# An antibody against ThiS, side chain by side chain

A proline juts from a loop of the thiamine biosynthesis protein ThiS from Sulfolobaceae, with a leucine and a glycine just before it. Acidic residues lie to either side along the loop, and nearby strands add valines and a phenylalanine. This patch is the target site for the antibody Fv followed here.

Target sequence: MKVTVQLVRENKEIVVELPEKATVKDLLKKIGYRVQGSVVVKDGLPIVEDERLNDGDKVQVFLAASGG

Starting design: VH: EVQLLESGGGLVQPGGSLRLSCAASGFTSSIYRESWVRQAPGKGLEWVSSILSIKNLTYYADSVKGRFTISRDNSKNTLYLQMNSLRAEDTAVYYCARYDYESDRVRFLGHVWGQGTTVTVSS VL: QAVLTQPASLSASPGASASLTCTLRSGINVGHYYIYWYQQKPGSPPQYLLRYKSDSHKQQGSGVPSRFSGSKDASANAGILLISGLQSEDEADYYCMIYRDGREVFGGGTKLTVL

Co-folded model of the target and the binder:
Amino acid sequence: MKVTVQLVRENKEIVVELPEKATVKDLLKKIGYRVQGSVVVKDGLPIVEDERLNDGDKVQVFLAASGG
Amino acid sequence: EVQLLESGGGLVQPGGSLRLSCAASGFTSSIYRESWVRQAPGKGLEWVSSILSIKNLTYYADSVKGRFTISRDNSKNTLYLQMNSLRAEDTAVYYCARYDYESDRVRFLGHVWGQGTTVTVSS
Amino acid sequence: QAVLTQPASLSASPGASASLTCTLRSGINVGHYYIYWYQQKPGSPPQYLLRYKSDSHKQQGSGVPSRFSGSKDASANAGILLISGLQSEDEADYYCMIYRDGREVFGGGTKLTVL
């Protein structure tokens, strides 16, 4: 599946290819972000690490406050 | 137990201002979305505005952009809706609602709704 | 052009089942969304019932009886709220909702009459 990711701190957008049934955790690992240091927002809703993603999803990734 | 309690409704003339409050209690997650949803007499539910706990991201319905401001005082655990330039079509019961998780368990807690506060805009 | 469309009313007998539909606009795939359902009785706030994306991704609201369930009809591009074993207290307005583009998009609501 393909997910469009807005990396908010880096002010860029990338397309990430993931296995079927991939989760937010899988996305974060693929792009090199720490799970505990990141928050993912989809459709204006903060989604948690075990939430599954769909093909064509658009998400924003935020770094949490320093310290993680 | 979790609760949301709205206040600040009342009667106001067109062009006037009003600030609604929503006091939250019993919630433990740091990841949430809080919203204002209104219902005009005899009509359906209409989303107004939301604020996310992360970076205080805000969202507004087109009908209220530029007139309404959502905000939150984390020290008082209270959500606000500042309503300016009020119009007759803003007359409604205003509900506060919260979408919440147990962040360390990733369990969705559900949506919690307050009892509503009534805003009437008329001459 | 409404994003979510619900029939305005539905009637069913006590003990029967009611199937409430929430149809997404063409071009918006029902399979990609949690469909959220709310019950509202006269003079009361809405009450969250459940959300449904798939059988593996669903959640029942606290205290909501198991006779309320969610599903989807992919061919109709619709979410479905099924209420089985209808009781007189199930007479209410029912709303569906999705999160889309940062918005909470509600359907127009269905008035369910039990008679």

Every structure and binding effect below is computed rather than measured. Antibody residues carry H: for the heavy chain or L: for the light chain, and target residues have no prefix. Numbering runs sequentially along each chain. Each candidate is built on the baseline, the best design so far, and compared with it.

## Around the proline loop

The first candidate is H:Leu52Gly. In the starting design, this CDR-H2 leucine rests against Val41 and Pro46. After the edit, predicted affinity is lower, and the leucine stays. The variant cannot be placed reliably on the target, so its contacts are unknown. Removing the whole side chain plausibly leaves a gap beside those nonpolar residues.

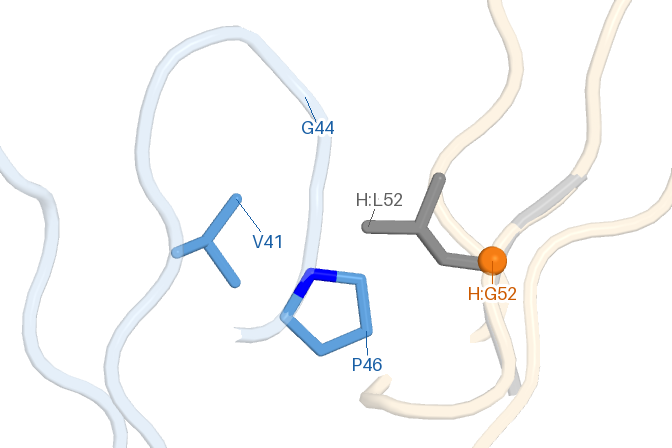
H:Leu52Gly laid onto the earlier pose, with the old side chain in gray, the new residue in orange and the target's Val41, Gly44 and Pro46 in blue. Dashes in these pictures mark polar contacts in a single prediction; only those that persist from model to model count as bonds in the text.

L:Arg100Lys changes a CDR-L3 residue that only grazes Asp43. The variant is expected to bind on par with the baseline, and it is not kept. Lysine preserves both the positive charge and the marginal contact, so the target probably sees little difference.

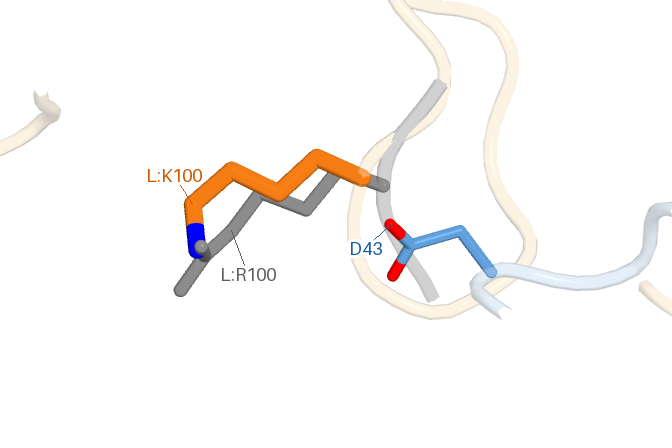
L:Arg100Lys beside the target's Asp43.

H:Tyr101Trp/L:His57Tyr enlarges a CDR-H3 ring lying against Pro46 and replaces a CDR-L2 histidine that has no stable contact here. The pair is a predicted wash and is set aside. Tryptophan covers Leu45 as well as Pro46, while the new tyrosine meets Asp50 and Glu51 and hydrogen-bonds to the Asp50 backbone. However, H:Arg33 loses touch with Leu45, so gains and losses may cancel.

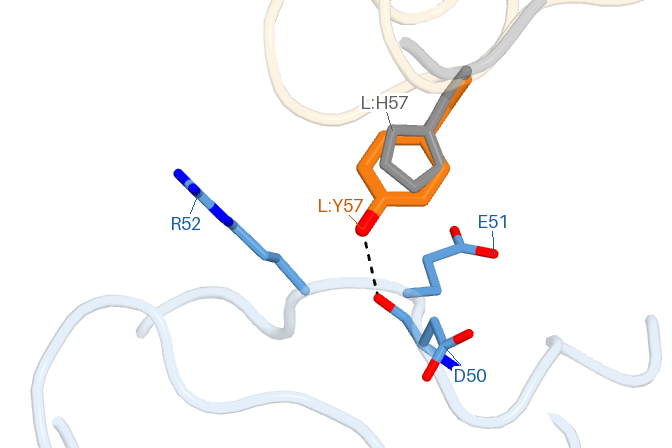
L:His57Tyr near Asp50, Glu51 and Arg52, with the old binder laid onto the new pose.

In CDR-L1, L:Gly31Gln/L:His32Tyr replaces a glycine with no regular partner and a histidine that leans on Asn54. The edits leave the modelled binder no more or less sticky, and neither is retained. Tyrosine takes over the Asn54 contact and glutamine finds nothing to hold, which suggests that either ring can serve at L:32.

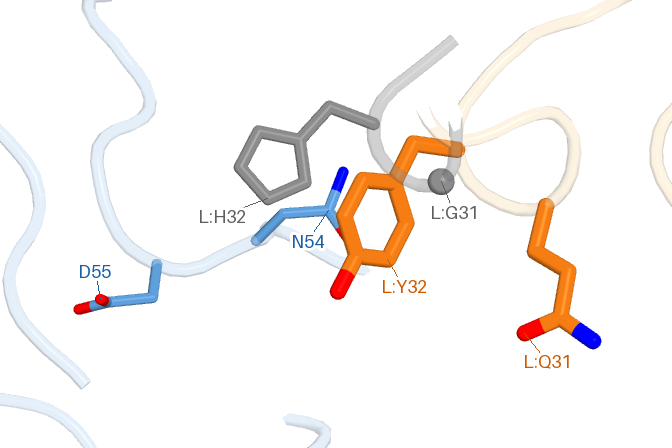
L:Gly31Gln/L:His32Tyr with the target's Asn54 and Asp55.

H:Arg33Val/L:Tyr34Asn shortens a side chain on each chain. The arginine hydrogen-bonds to the Gly44 backbone and lies along Leu45, while the tyrosine touches Glu51. Introduced into the baseline, the pair produces a predicted loss in binding and is dropped. No dependable pose emerges. Valine's side chain cannot donate a hydrogen bond, which is one possible cause, but the edits are not tested separately.

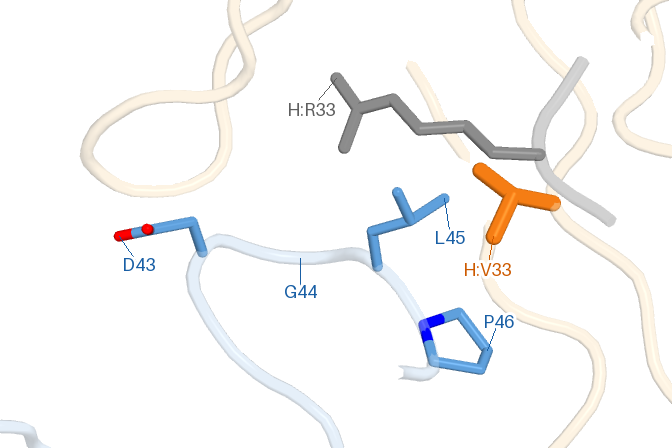
H:Arg33Val beside the target loop from Asp43 to Pro46.

H:Tyr101Phe removes just the hydroxyl from the ring that sits against Pro46. This pushes predicted binding upward, and the candidate becomes the baseline. Phenylalanine contacts both Leu45 and Pro46, and a compact, fully nonpolar ring probably suits that hydrocarbon surface. Tryptophan reaches the same residues without a net gain, though its companion edit clouds the comparison.

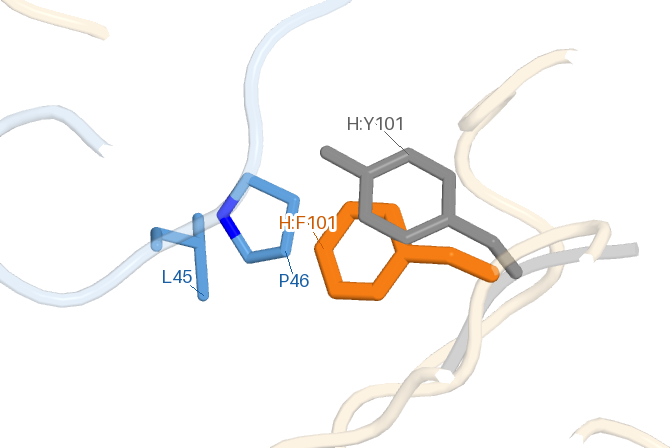
H:Tyr101Phe at Leu45 and Pro46, with the old binder laid onto the new pose.

## The acidic edge and the nonpolar face

L:His57Asn alters a histidine that, in the new baseline, rests against Glu51. With this edit, computed affinity is lower, so histidine remains. Asparagine only brushes Glu51. The smaller side chain may simply lack the reach and surface to engage this edge of the site.

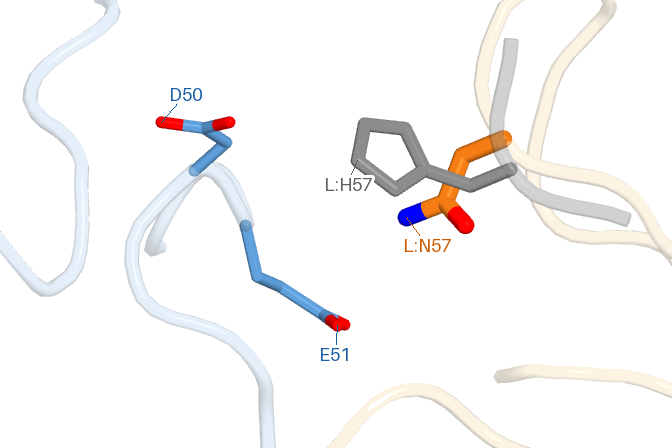
L:His57Asn near the target's Asp50 and Glu51.

H:Leu57His/H:Arg105Phe replaces a CDR-H2 leucine packed against Phe62 and a CDR-H3 arginine that skims Val48. This variant is expected to bind far more weakly than the baseline and is discarded. Histidine gives up Phe62 for a faint contact with Gln60, and phenylalanine still only skims Val48. Lost nonpolar packing could matter, as could removing a positive charge near an acidic loop, but the effects cannot be separated.

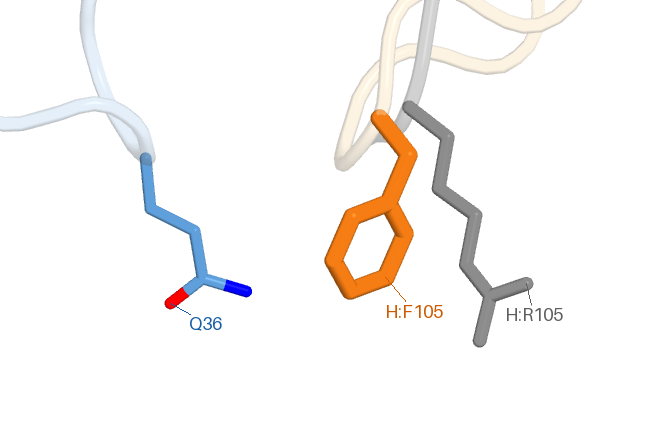
H:Arg105Phe with the target's Gln36.

H:Val106Glu puts a carboxylate where a CDR-H3 valine nestles against Val39 and Pro46. The result is a predicted impairment, and valine is retained. Glutamate makes no lasting contact, and H:Arg33 slips off Leu45. A charged group likely pays too much to shed its water against such a nonpolar surface.

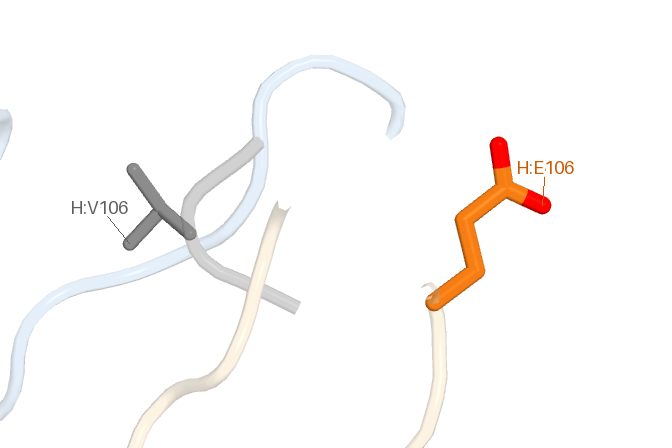
H:Val106Glu, with the old binder laid onto the new pose and no target residue close enough to draw.

L:Lys53Gln neutralizes a CDR-L2 lysine that forms a salt bridge with Glu51 but also sits near the positive Lys42. The edit renders the binder about equally sticky in the prediction, and the baseline stands. Glutamine has no consistent partner. Giving up an attraction and a repulsion together may explain the even trade.

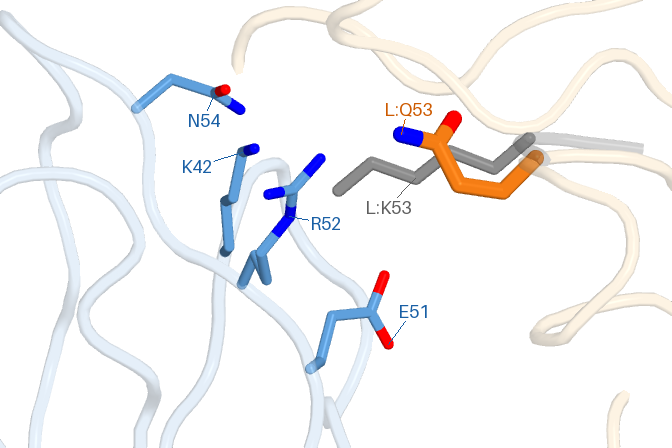
L:Lys53Gln among Lys42, Glu51, Arg52 and Asn54.

H:Ile31Gln changes a CDR-H1 isoleucine that touches Pro46. Placed in the baseline, it produces a computed loss in binding and goes no further. Glutamine does not settle on the target, and H:Leu52 shifts from Pro46 to Gly44. H:Val106 also loses Val39, and L:Tyr34 loses Glu51. A polar residue here may disturb how the wider interface sits.

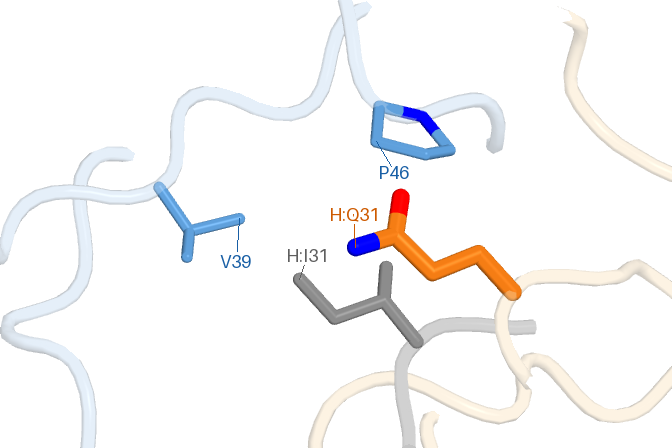
H:Ile31Gln near the target's Val39 and Pro46.

H:Ile31Phe/L:Tyr99Phe replaces the same isoleucine at Pro46, together with a CDR-L3 tyrosine against Leu45. Predicted binding basically goes nowhere, and both edits are left behind. H:Phe31 has no stable contact, while L:Phe99 touches Asp43 and Leu45. Elsewhere, H:Arg33 gains a hydrogen bond to the Asp43 backbone and H:Lys55 reaches Val8, but H:Leu52 trades Val41 and Pro46 for Gly44, and H:Ile54 leaves Val39. These shifts may offset one another, so direct contact from H:31 does not look indispensable.

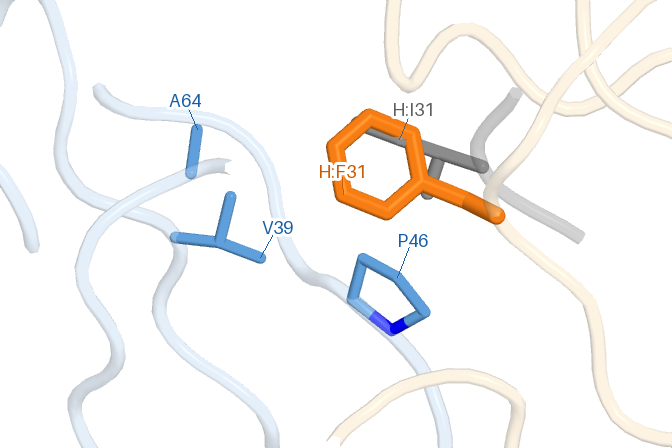
H:Ile31Phe with Val39, Pro46 and Ala64.

## The glycine turn and the neighboring strand

H:Arg33Tyr/H:Asn56Gly exchanges the arginine that engages Leu45 and the Gly44 backbone, along with a CDR-H2 asparagine that has no regular partner. After these edits, predicted affinity is far lower, and the baseline is unchanged. Tyrosine lies against Gly44 and Leu45 without the hydrogen bond, and glycine stays out of contact. Both candidates lacking H:Arg33 fare worse, which points to that bond, although each carries a second edit.

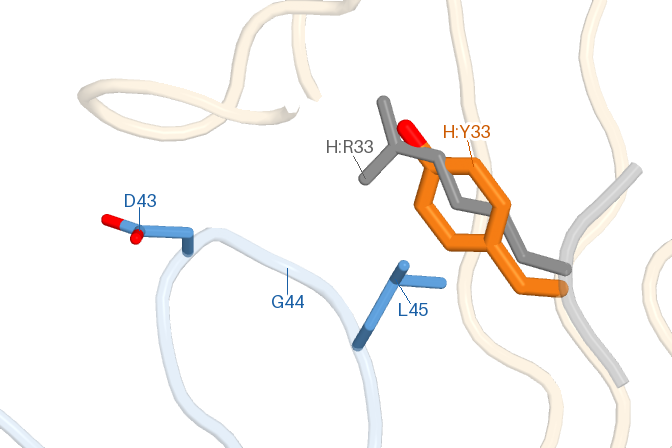
H:Arg33Tyr beside Asp43, Gly44 and Leu45.

H:Lys55Gly removes a CDR-H2 side chain that lies across Phe62. The variant is predicted to bind more strongly, and it becomes the baseline. The contacts do not explain this: glycine hardly reaches Phe62, and both H:Ile31 and H:Leu52 lose Pro46. Glycine may let the loop adopt a more relaxed backbone shape, but that is conjecture.

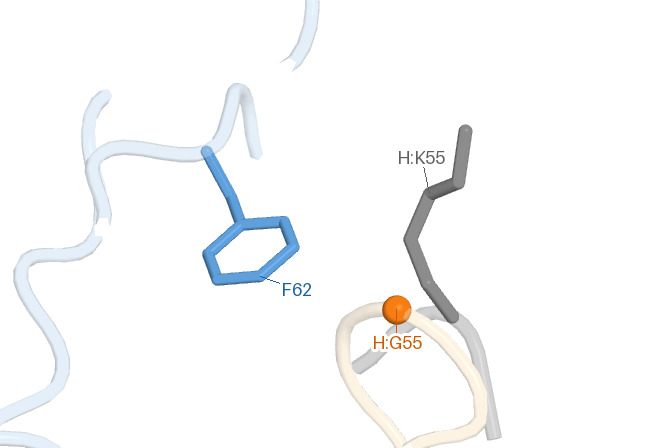
H:Lys55Gly beside the target's Phe62.

H:Tyr99Ile/L:Gly102Asn edits a CDR-H3 tyrosine with no sustained contact and a CDR-L3 glycine whose backbone hydrogen-bonds to that of Asp43. The pair is a predicted improvement, and both edits join the baseline. Isoleucine now packs against Leu45. Asparagine keeps the backbone bond, rests against Asp43 and adds a hydrogen bond to the Gly44 backbone, while L:Tyr34 loses Glu51. The nonpolar packing, the added bond or both could account for the gain.

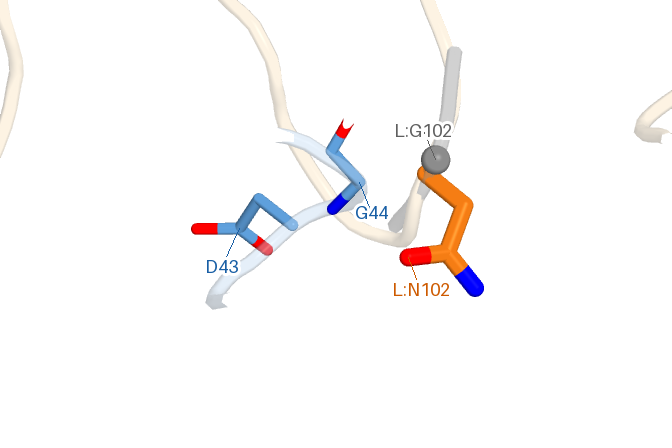
L:Gly102Asn at the target's Asp43 and Gly44.

## The light chain's polar contacts

L:His57Arg replaces a histidine that now touches and hydrogen-bonds to Asp50. The edit makes the modelled binder neither more nor less sticky, so histidine stays. Arginine lies against Asp50, bonds to its backbone and forms salt bridges with Asp50 and Glu51. Surface salt bridges often yield little net benefit because water already serves both partners well, which may be the case here. H:Leu57 also regains contact with Phe62.

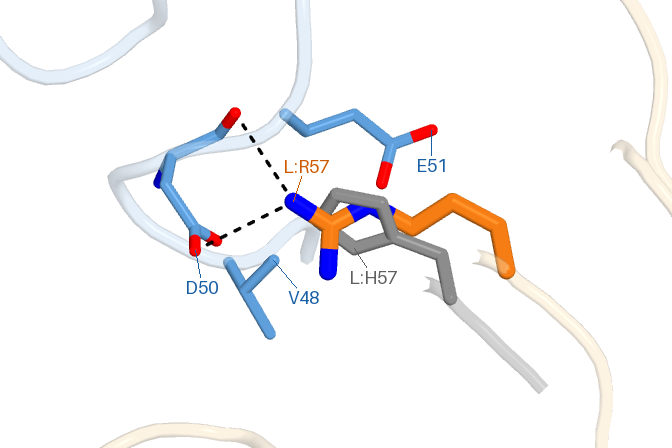
L:His57Arg with Val48, Asp50 and Glu51.

L:Asn102Ser shortens the asparagine that touches Asp43 and bonds to the backbones of Asp43 and Gly44. Introduced into the baseline, it produces no net change in predicted binding and is not adopted. Serine keeps only the Gly44 bond. The Asp43 contacts from this position therefore seem dispensable, at least while that bond remains.

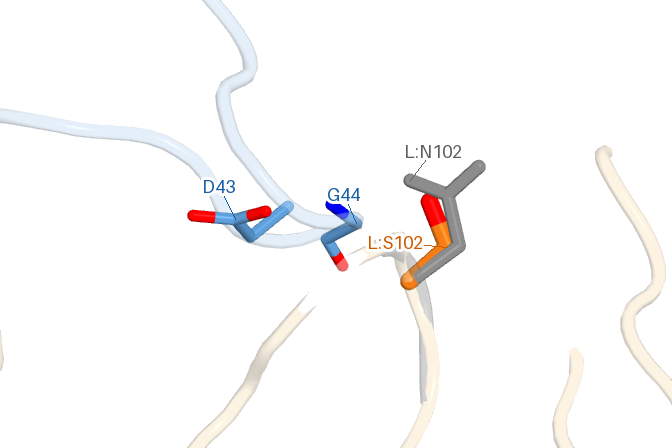
L:Asn102Ser beside Asp43 and Gly44.

L:Lys53Arg changes the lysine that currently lies against Glu51 and pairs with its charge. The edit moves computed binding essentially nowhere, and lysine is kept. Arginine holds the Glu51 contacts and adds a hydrogen bond to the Arg52 backbone, but it also approaches Lys42. With glutamine neutral too, this spot of mixed charge appears fairly tolerant.

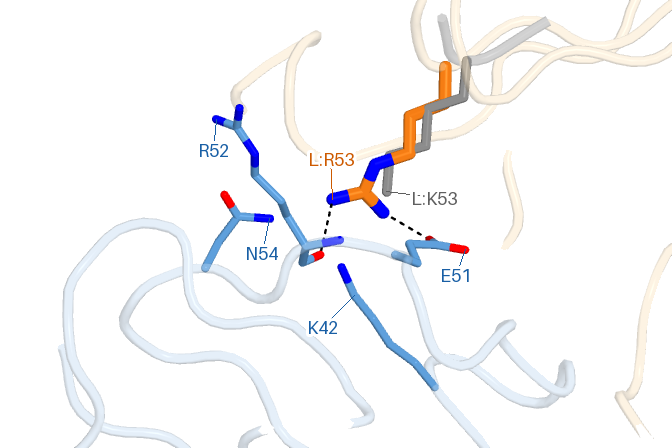
L:Lys53Arg among Lys42, Glu51, Arg52 and Asn54.

## The whole interface

The best design of the series carries H:Lys55Gly/H:Tyr99Ile/H:Tyr101Phe/L:Gly102Asn. It is predicted to bind far better than the starting design, and its interface is modelled with confidence.

Final design: VH: EVQLLESGGGLVQPGGSLRLSCAASGFTSSIYRESWVRQAPGKGLEWVSSILSIGNLTYYADSVKGRFTISRDNSKNTLYLQMNSLRAEDTAVYYCARIDFESDRVRFLGHVWGQGTTVTVSS VL: QAVLTQPASLSASPGASASLTCTLRSGINVGHYYIYWYQQKPGSPPQYLLRYKSDSHKQQGSGVPSRFSGSKDASANAGILLISGLQSEDEADYYCMIYRDNREVFGGGTKLTVL

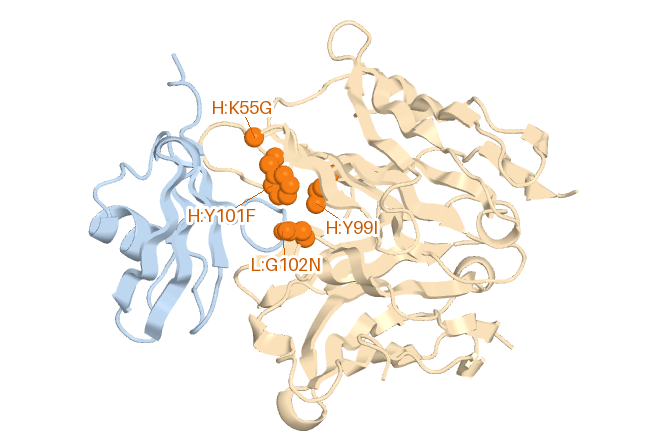
The final complex, with the target in pale blue, the binder in pale orange and the side chains that differ from the start as orange spheres.

The predictions favor nonpolar cover over Leu45, Pro46 and the adjacent strands. H:Phe101 spans Leu45 and Pro46, H:Ile99 and L:Tyr99 also meet Leu45, and H:Ile31 touches Pro46 in the final model. H:Val106 bridges Val39, Pro46 and Val48, while H:Leu52 covers Val41 and H:Ile54 covers Val39 and Phe62. Next door, H:55 does better as glycine than as lysine, for reasons the contacts leave open.

At the Gly44 backbone, they favor hydrogen-bond donors: arginine at H:33 and asparagine or serine at L:102, though this evidence rests largely on paired edits. Along Asp50 and Glu51, L:57 appears to need a side chain with some reach, such as histidine or arginine, but extra salt bridges bring no clear predicted gain.

The changes to avoid are those with a predicted cost: glycine at H:52, a negative charge at H:106, glutamine at H:31 and asparagine at L:57. Replacing H:Arg33 or H:Leu57 also looks risky, since those edits feature in the pairs with the largest predicted losses.